Designing a minibinder for a stress-response A/B barrel protein

How do you hold on to a surface that mixes flexible, positively charged side chains with hydrophobic ones, beside a loop rich in glycine and serine that offers largely backbone? That was the problem posed by this site on a stress-response A/B barrel domain-containing protein from leotiomyceta.

The target had this sequence: MAPITRVTMIKLREEDIDMALKGFETFAKTQTKEGKPYILSMEAGPARGSVRDQGYTFVTKSVFTCVDDQKFYEDKCPAHQEYKTFLKENTSGVSGLISVNFEPSCSFSI

The starting design was a helical minibinder of 64 residues: SLQEVQRELDQLQEQMNIIERQIRAKENGEDEGESKYSLDELRRMLRIIRREFKRLSPILLKRL

Predicted complex (target, then binder):
């Protein structure tokens, strides 16, 4: 069973970033599968800005135990669906989105 | 395609940013001579562009 990391980069207006963070916090606190939290790690934050960011302003990272949990996240997770609705209703909208899922092949830490 | 939607949303956002800056300048009395369009024309253009943005943006959001 191989863990899956998902990185999502979003183009949001600067004035919407704090609201997106508030929604992500609610999502992190309420995500469940079969009544239990299932996402191993969740992080989000504003992009620090660079010439290479292509206008992406908000980044999330989520770690799943396996591909089945990552697919549940995409397809069935009620907290995830509620977060999408929250963004639609409480921001001016997204103008760009990149989502990548990968199985880490190299991992190092100090 | 999803790439076409993203490209169009990028263009709409850029247009809105430019128009919003021109509107702010005219409202503050700072830039009457630089814009080719009146305040009413700019506001009308902004409404049209915002409507299209709101139509397309949810297509991306479904892929979150």
């Amino acid at each position: 069973m191989a863990p899956i990391t998902r990185v999502t980069m979003i183009k949001l207006r600067e004035e919407d970033i704090d609201m997106a963070l508030k929604g992500f916090e609610t999502f992190a606190k309420t995500q469940t599968k079969e009544g239990k939290p299932y996402i191993l790690s969740m992080e989000a934050g504003p992009a620090r800005g660079s010439v290479r960011d292509q206008g992406y302003t908000f980044v999330t990272k989520s770690v799943f135990t396996c591909v089945d949990d990552q697919k549940f996240y995409e397809d069935k997770c009620p907290a995830h669906q509620e977060y999408k609705t929250f963004l639609k209703e409480n921001t001016s909208g997204v103008s760009g989105l990149i989502s990548v899922n990968f199985e880490p092949s190299c991992s190092f830490s100090i | 395609s999803l790439q076409e939607v993203q490209r169009e949303l990028d263009q709409l956002q850029e247009q809105m940013n430019i128009i919003e800056r021109q509107i702010r300048a005219k409202e503050n009395g700072e830039d009457e001579g630089e814009s080719k369009y009146s305040l009413d024309e700019l506001r009308r253009m902004l409404r049209i562009i915002r409507r299209e943005f709101k139509r397309l943006s949810p297509i991306l959001l479904k892929r979150l």

All structures and changes in binding were computed, and none was checked by measurement.

At the outset, the binder's first helix placed L9 against target S95 and formed salt bridges from D10 and E20 to target K11 and R13. Its second helix laid F53, L60 and L61 along target G93 to L97 and the neighboring helix. The binder ended in L64, whose backbone hydrogen-bonded to target R6 and H80.

Predicted binding after L61D+K62Q was far weaker. Binder L61 had rested against target L87, K88 and V94, so a carboxylate there probably paid a price for shedding water. The mutant could not be placed reliably on the target, however, so its contacts were unknown.

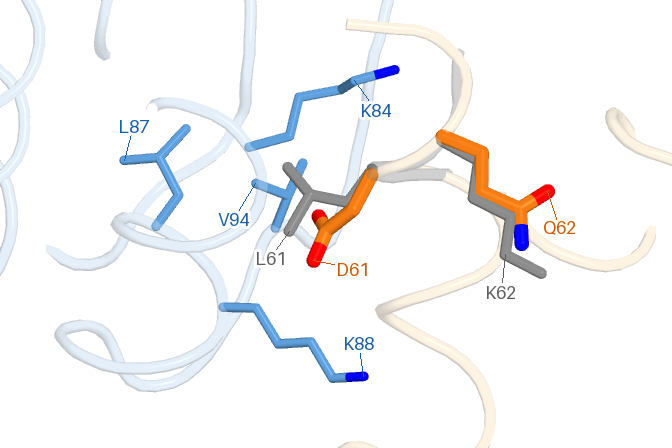
L61D+K62Q beside target K84, L87, K88 and V94, with old side chains gray, new ones orange and target residues blue. In every panel, a dashed line is a polar contact in that particular model; only those that persist from model to model count as bonds in the text.

Where L9F+Q13Y+L60V+L64M was made, modelled affinity fell sharply. Binder L60 had covered target V94 to L97, and L64 had met target I10, Y83 and K84. Reshaping those leucines may have spoiled the fit, but again no dependable complex emerged.

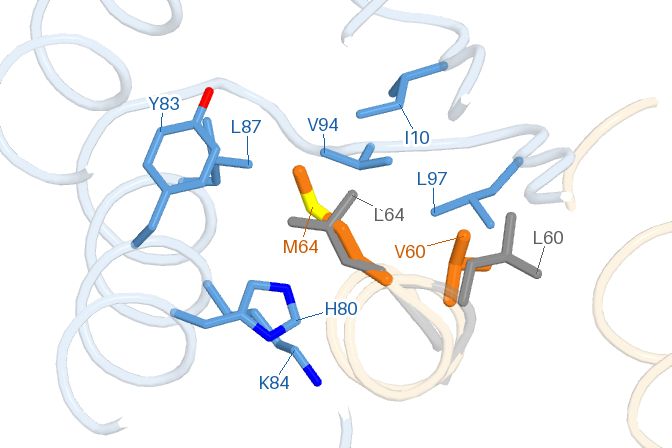
L60V+L64M among target I10, Y83, V94 and L97.

Compared with the starting design, L9A+R63H was predicted to be stronger, and both substitutions were kept. Alanine still reached target S95, while histidine, like the arginine, only grazed the target. Binder L64 traded target I10 for L97, and L60 left target G96. These small shifts did not clearly explain the gain.

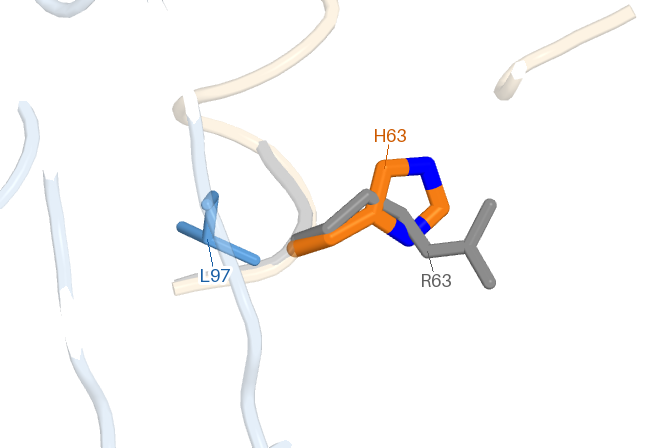
R63H near target L97.

With E20D+F53Y, the best design so far was expected to remain much the better binder. Yet the tyrosine added hydrogen bonds to the backbone of target G93 and S95, and the aspartate kept the bridge to target R13. That aspartate also lay near target E15, so repulsion may have contributed. More hydrogen bonds need not mean a better design, since each replaces one to water.

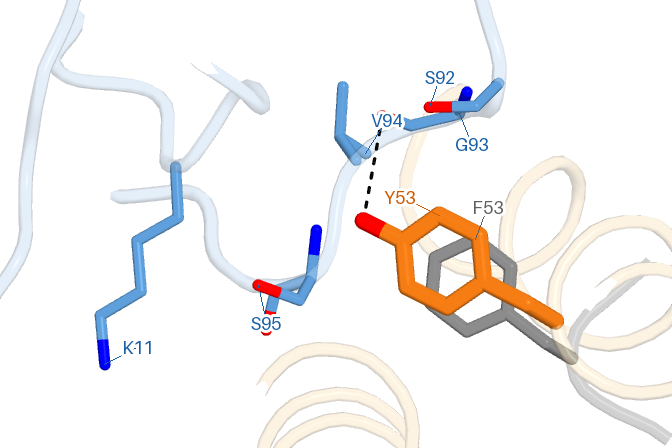
F53Y beside target S92, G93, V94 and S95.

The prediction for E20R+L61I placed it below the best design so far. Arginine turned the salt bridge with target R13 into a meeting of positive charges, a likely cost. Isoleucine kept the leucine's partners and added target K84, while binder L64 lost target Y83.

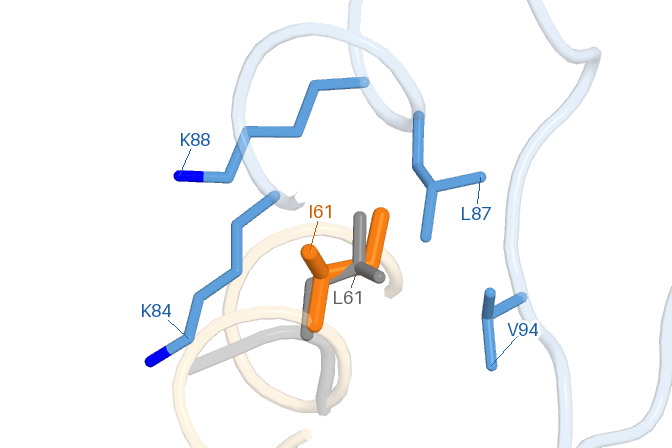
L61I among target K84, L87, K88 and V94.

Against the best design so far, D10E+N17T+L61I+K62D won on computed affinity, and all four were carried forward. Binder D62 retained the backbone hydrogen bond to target K84 and gained a salt bridge to K88. Binder E10 still paired with target K11, I61 reached target K84, and T17 made no lasting contact. Binder Q6 also gained a hydrogen bond to target Y56. An acid beside two lysines plausibly helped, though it was not tested alone.

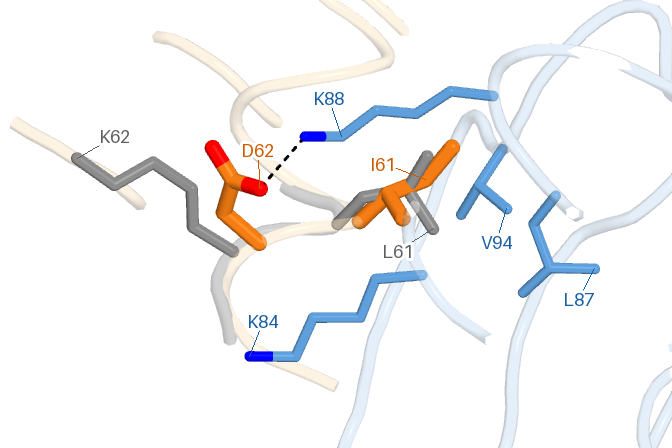
L61I+K62D beside target K84, L87, K88 and V94.

Modelled binding after A9G+D62Q was weaker. Glutamine gave up the bridge to target K88, and glycine almost lost touch with target S95. Either could have mattered, as could glycine's tendency to loosen a helix.

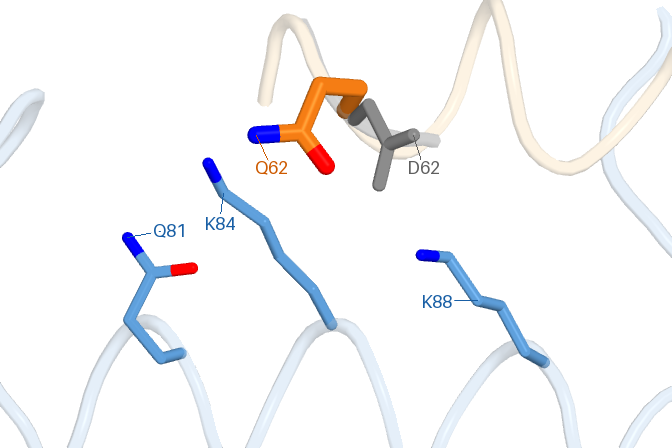
D62Q near target Q81, K84 and K88.

Where Q13S+P58G was made, predicted affinity climbed, and this mutant became the best design so far. Both smaller residues surrendered packing, position 13 against target R13 and S95, position 58 against target K88. Meanwhile binder K54 gained hydrogen bonds to the backbone of target K88 and T91, and binder S57 settled against target V94. Removing a proline may have let the second helix seat better.

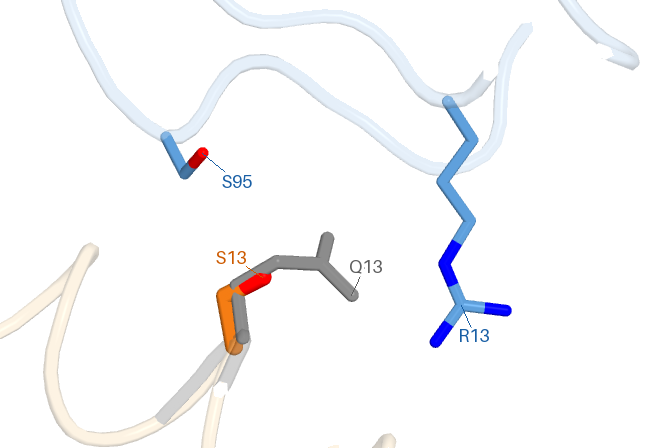
Q13S beside target R13 and S95.

Q6M+G58A, set against the best design so far, was computed to be about equivalent and was not kept. Methionine lost the hydrogen bonds to target Y56 and L97 but lay against G96 and L97. Alanine restored packing with target K88.

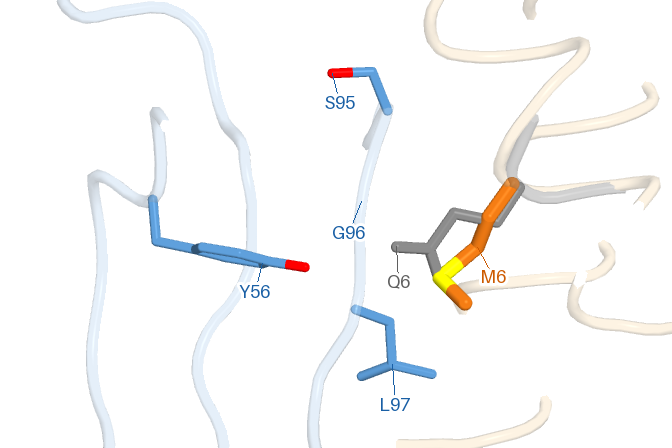
Q6M near target Y56, S95, G96 and L97.

With Q11R+I18T, the best design so far was roughly matched in predicted binding, and it stayed in place. Neither binder position engaged the target before or after, which probably explained the tolerance.

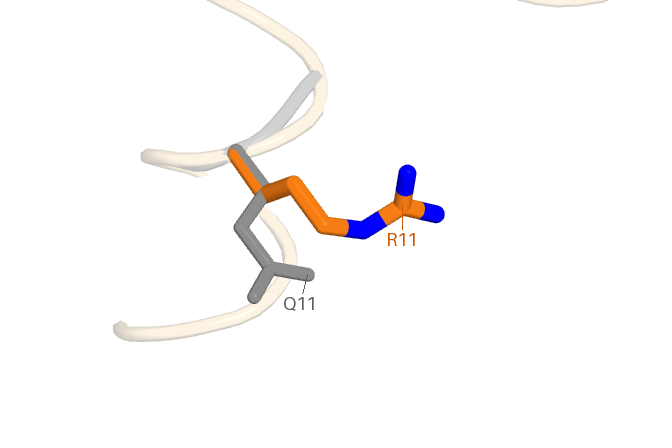
Q11R, with no target residue close enough to draw.

The calculation put E4A+G58A about level with the best design so far, and it was not adopted. Binder position 4 stayed clear of the target, while A58 again leaned on target K88, apparently to little effect.

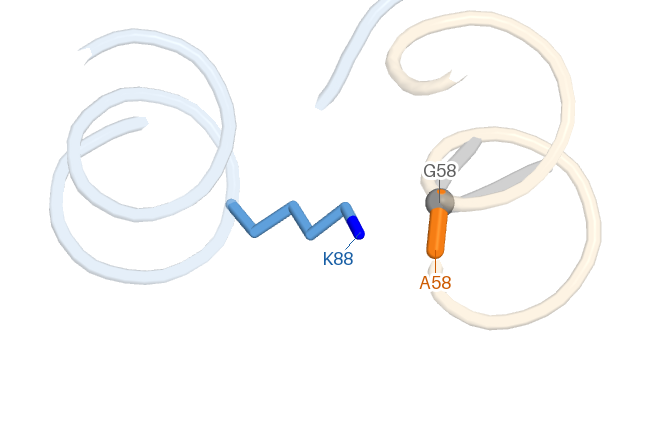
G58A beside target K88.

The Q6M+I18T mutant approximately tied on predicted affinity and was also set aside. Binder position 18 remained outside the interface, and methionine again exchanged hydrogen bonds for packing, suggesting that the polar contacts of binder Q6 were replaceable.

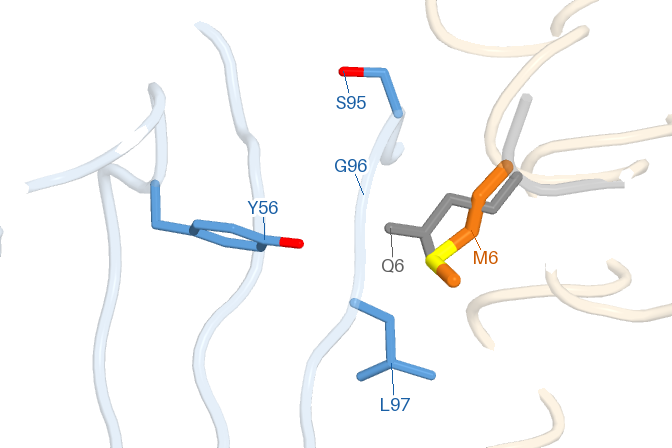
Q6M beside target Y56, G96 and L97.

Computed binding after S13N+G58P+I61L+D62K was weaker. Binder N13 gained a hydrogen bond to target R13, but the other three substitutions restored starting residues. The proline returned, position 61 lost target K84, and position 62 lost its bridge to target K88. Together these reversals probably outweighed the added contacts.

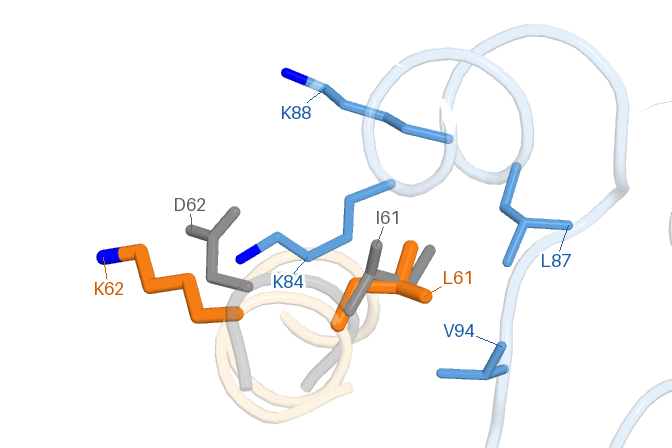
I61L+D62K among target K84, L87, K88 and V94.

Where Q6S+F53G+L60I+L64Y was made, expected affinity dropped. The tyrosine reached widely, touching target T8, I10 and Y83 and hydrogen-bonding to target T60, and the isoleucine also extended its packing. But serine lost the glutamine's hydrogen bonds, and glycine abandoned target G93 to S95. Losing the aromatic ring that covered this stretch may have been costly.

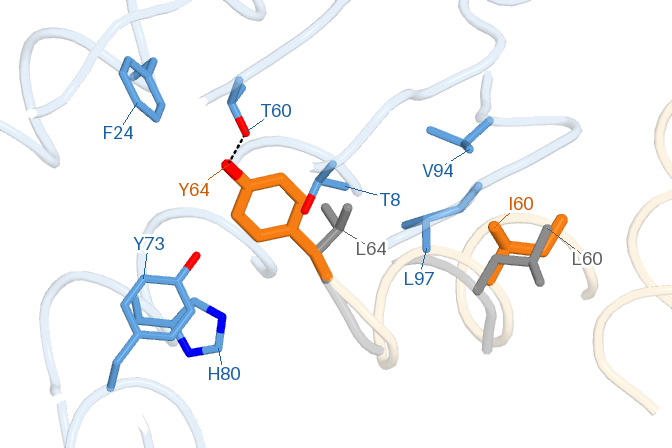
L60I+L64Y among target T8, T60, H80, V94 and L97.

Versus the best design so far, E20D+F53I+L60F+L64F was predicted to be far weaker. Both new phenylalanines packed broadly, but binder D20 and I53 made no lasting contact, and Q6 lost its partners. Extra bulk near the binder's end may have displaced the rest of the interface.

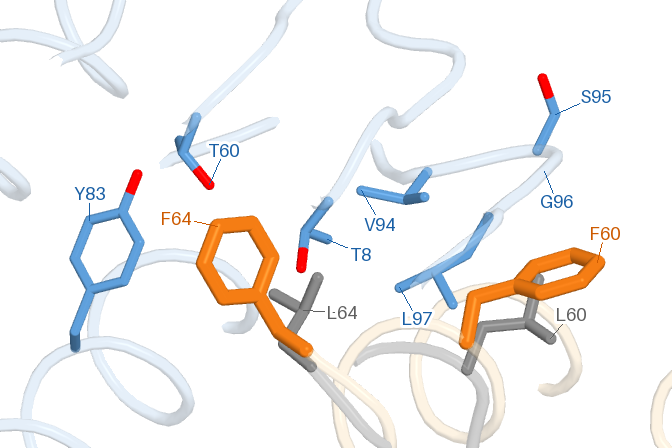
L60F+L64F near target T8, T60, Y83, V94 and L97.

With A9Q+E10L+E20R+D62L, the best design so far remained by far the better binder in the prediction. The salt bridges to target K11, R13 and K88 all vanished, and binder R20 faced target R13. A new hydrogen bond from binder Q9 to the backbone of target V94 apparently could not compensate.

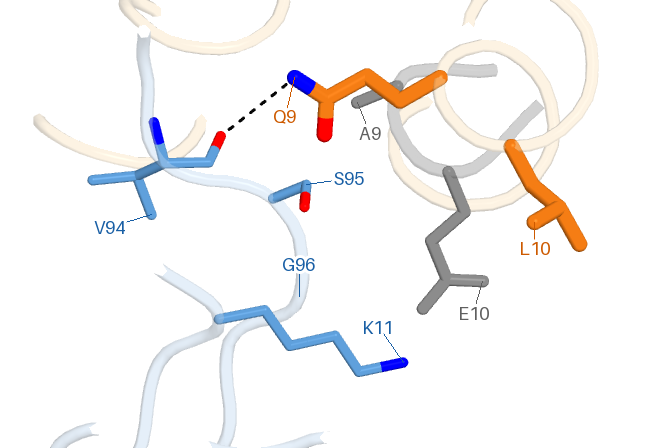
A9Q+E10L beside target K11, V94, S95 and G96.

Modelling placed Q6S+E10V+T17D+D62Q below the best design so far. Binder D17 gained a bridge to target R13, but those to target K11 and K88 disappeared, and S6 kept only its bond to the backbone of target L97. A second acid near one arginine seemed a poor exchange for acids near separate lysines.

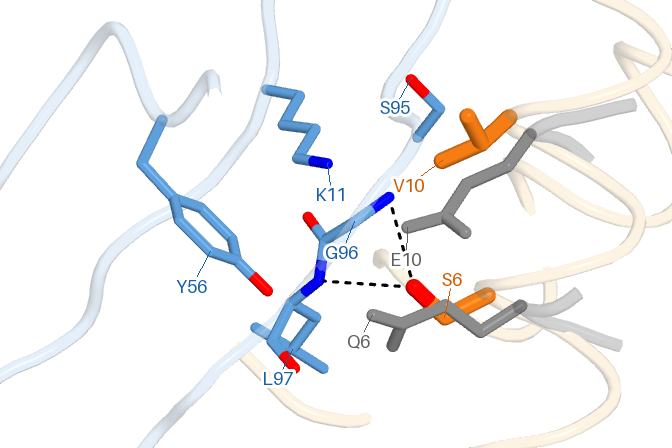
Q6S+E10V near target K11, Y56, S95 and L97.

Against the best design so far, F53V+G58N+I61K+L64A lost heavily on predicted affinity. It shrank two hydrophobic side chains and put a charge where isoleucine had met target L87 and V94. Lost packing was a plausible cause, but the modelled complex was too uncertain to show it.

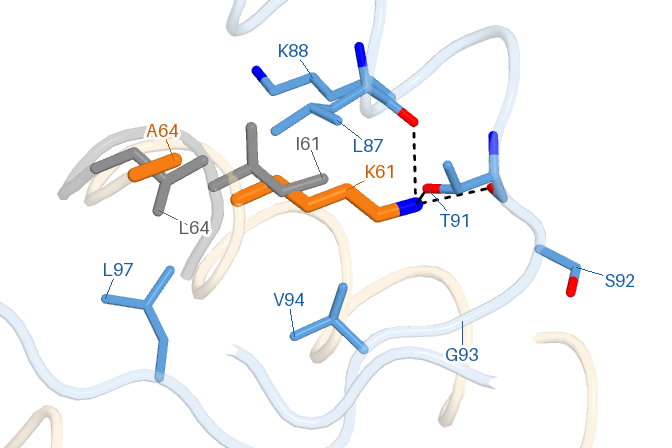
I61K+L64A among target L87, K88, V94 and L97.

The best design overall therefore carried L9A+D10E+Q13S+N17T+P58G+L61I+K62D+R63H. It was predicted to bind far better than the start, through a confidently modelled interface.

Its sequence was: SLQEVQREAEQLSEQMTIIERQIRAKENGEDEGESKYSLDELRRMLRIIRREFKRLSGILIDHL

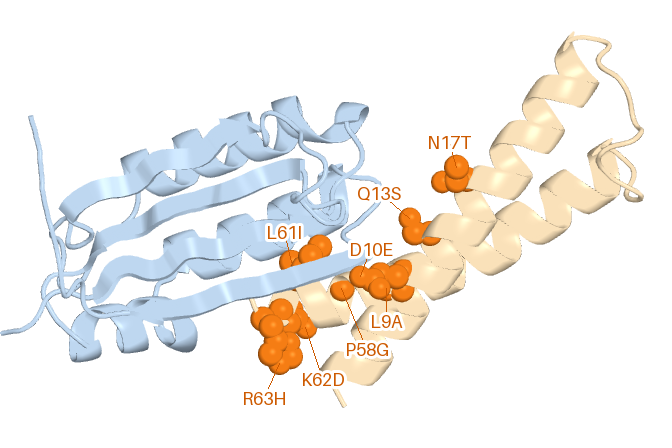
The final complex, with the target pale blue, the binder pale orange and side chains that differ from the start as orange spheres.

So what did this target want? The predictions favored acids at binder positions 10, 20 and 62, facing target K11, R13 and K88, with glutamate preferred at 20. Alongside them, they favored a hydrophobic face of phenylalanine at 53, leucine at 60 and 64, and isoleucine at 61, covering target G93 to L97 and the helix around L87. Hydrogen bonds from binder K54 and S57 to the target backbone, and from the backbone of D62 and L64, completed the grip. Small residues suited binder positions 9 (alanine), 13 (serine) and 58 (glycine or alanine), while position 6 accepted glutamine or methionine.

The predictions disfavored mutants with a charge at 61, arginine at 20, a missing acid at 10 or 62, a replacement for F53, or aromatic bulk at 60 and 64. Because substitutions always came in groups, these preferences remained inferences, but they pointed toward matched charges and well-fitted side chains rather than simply more contacts.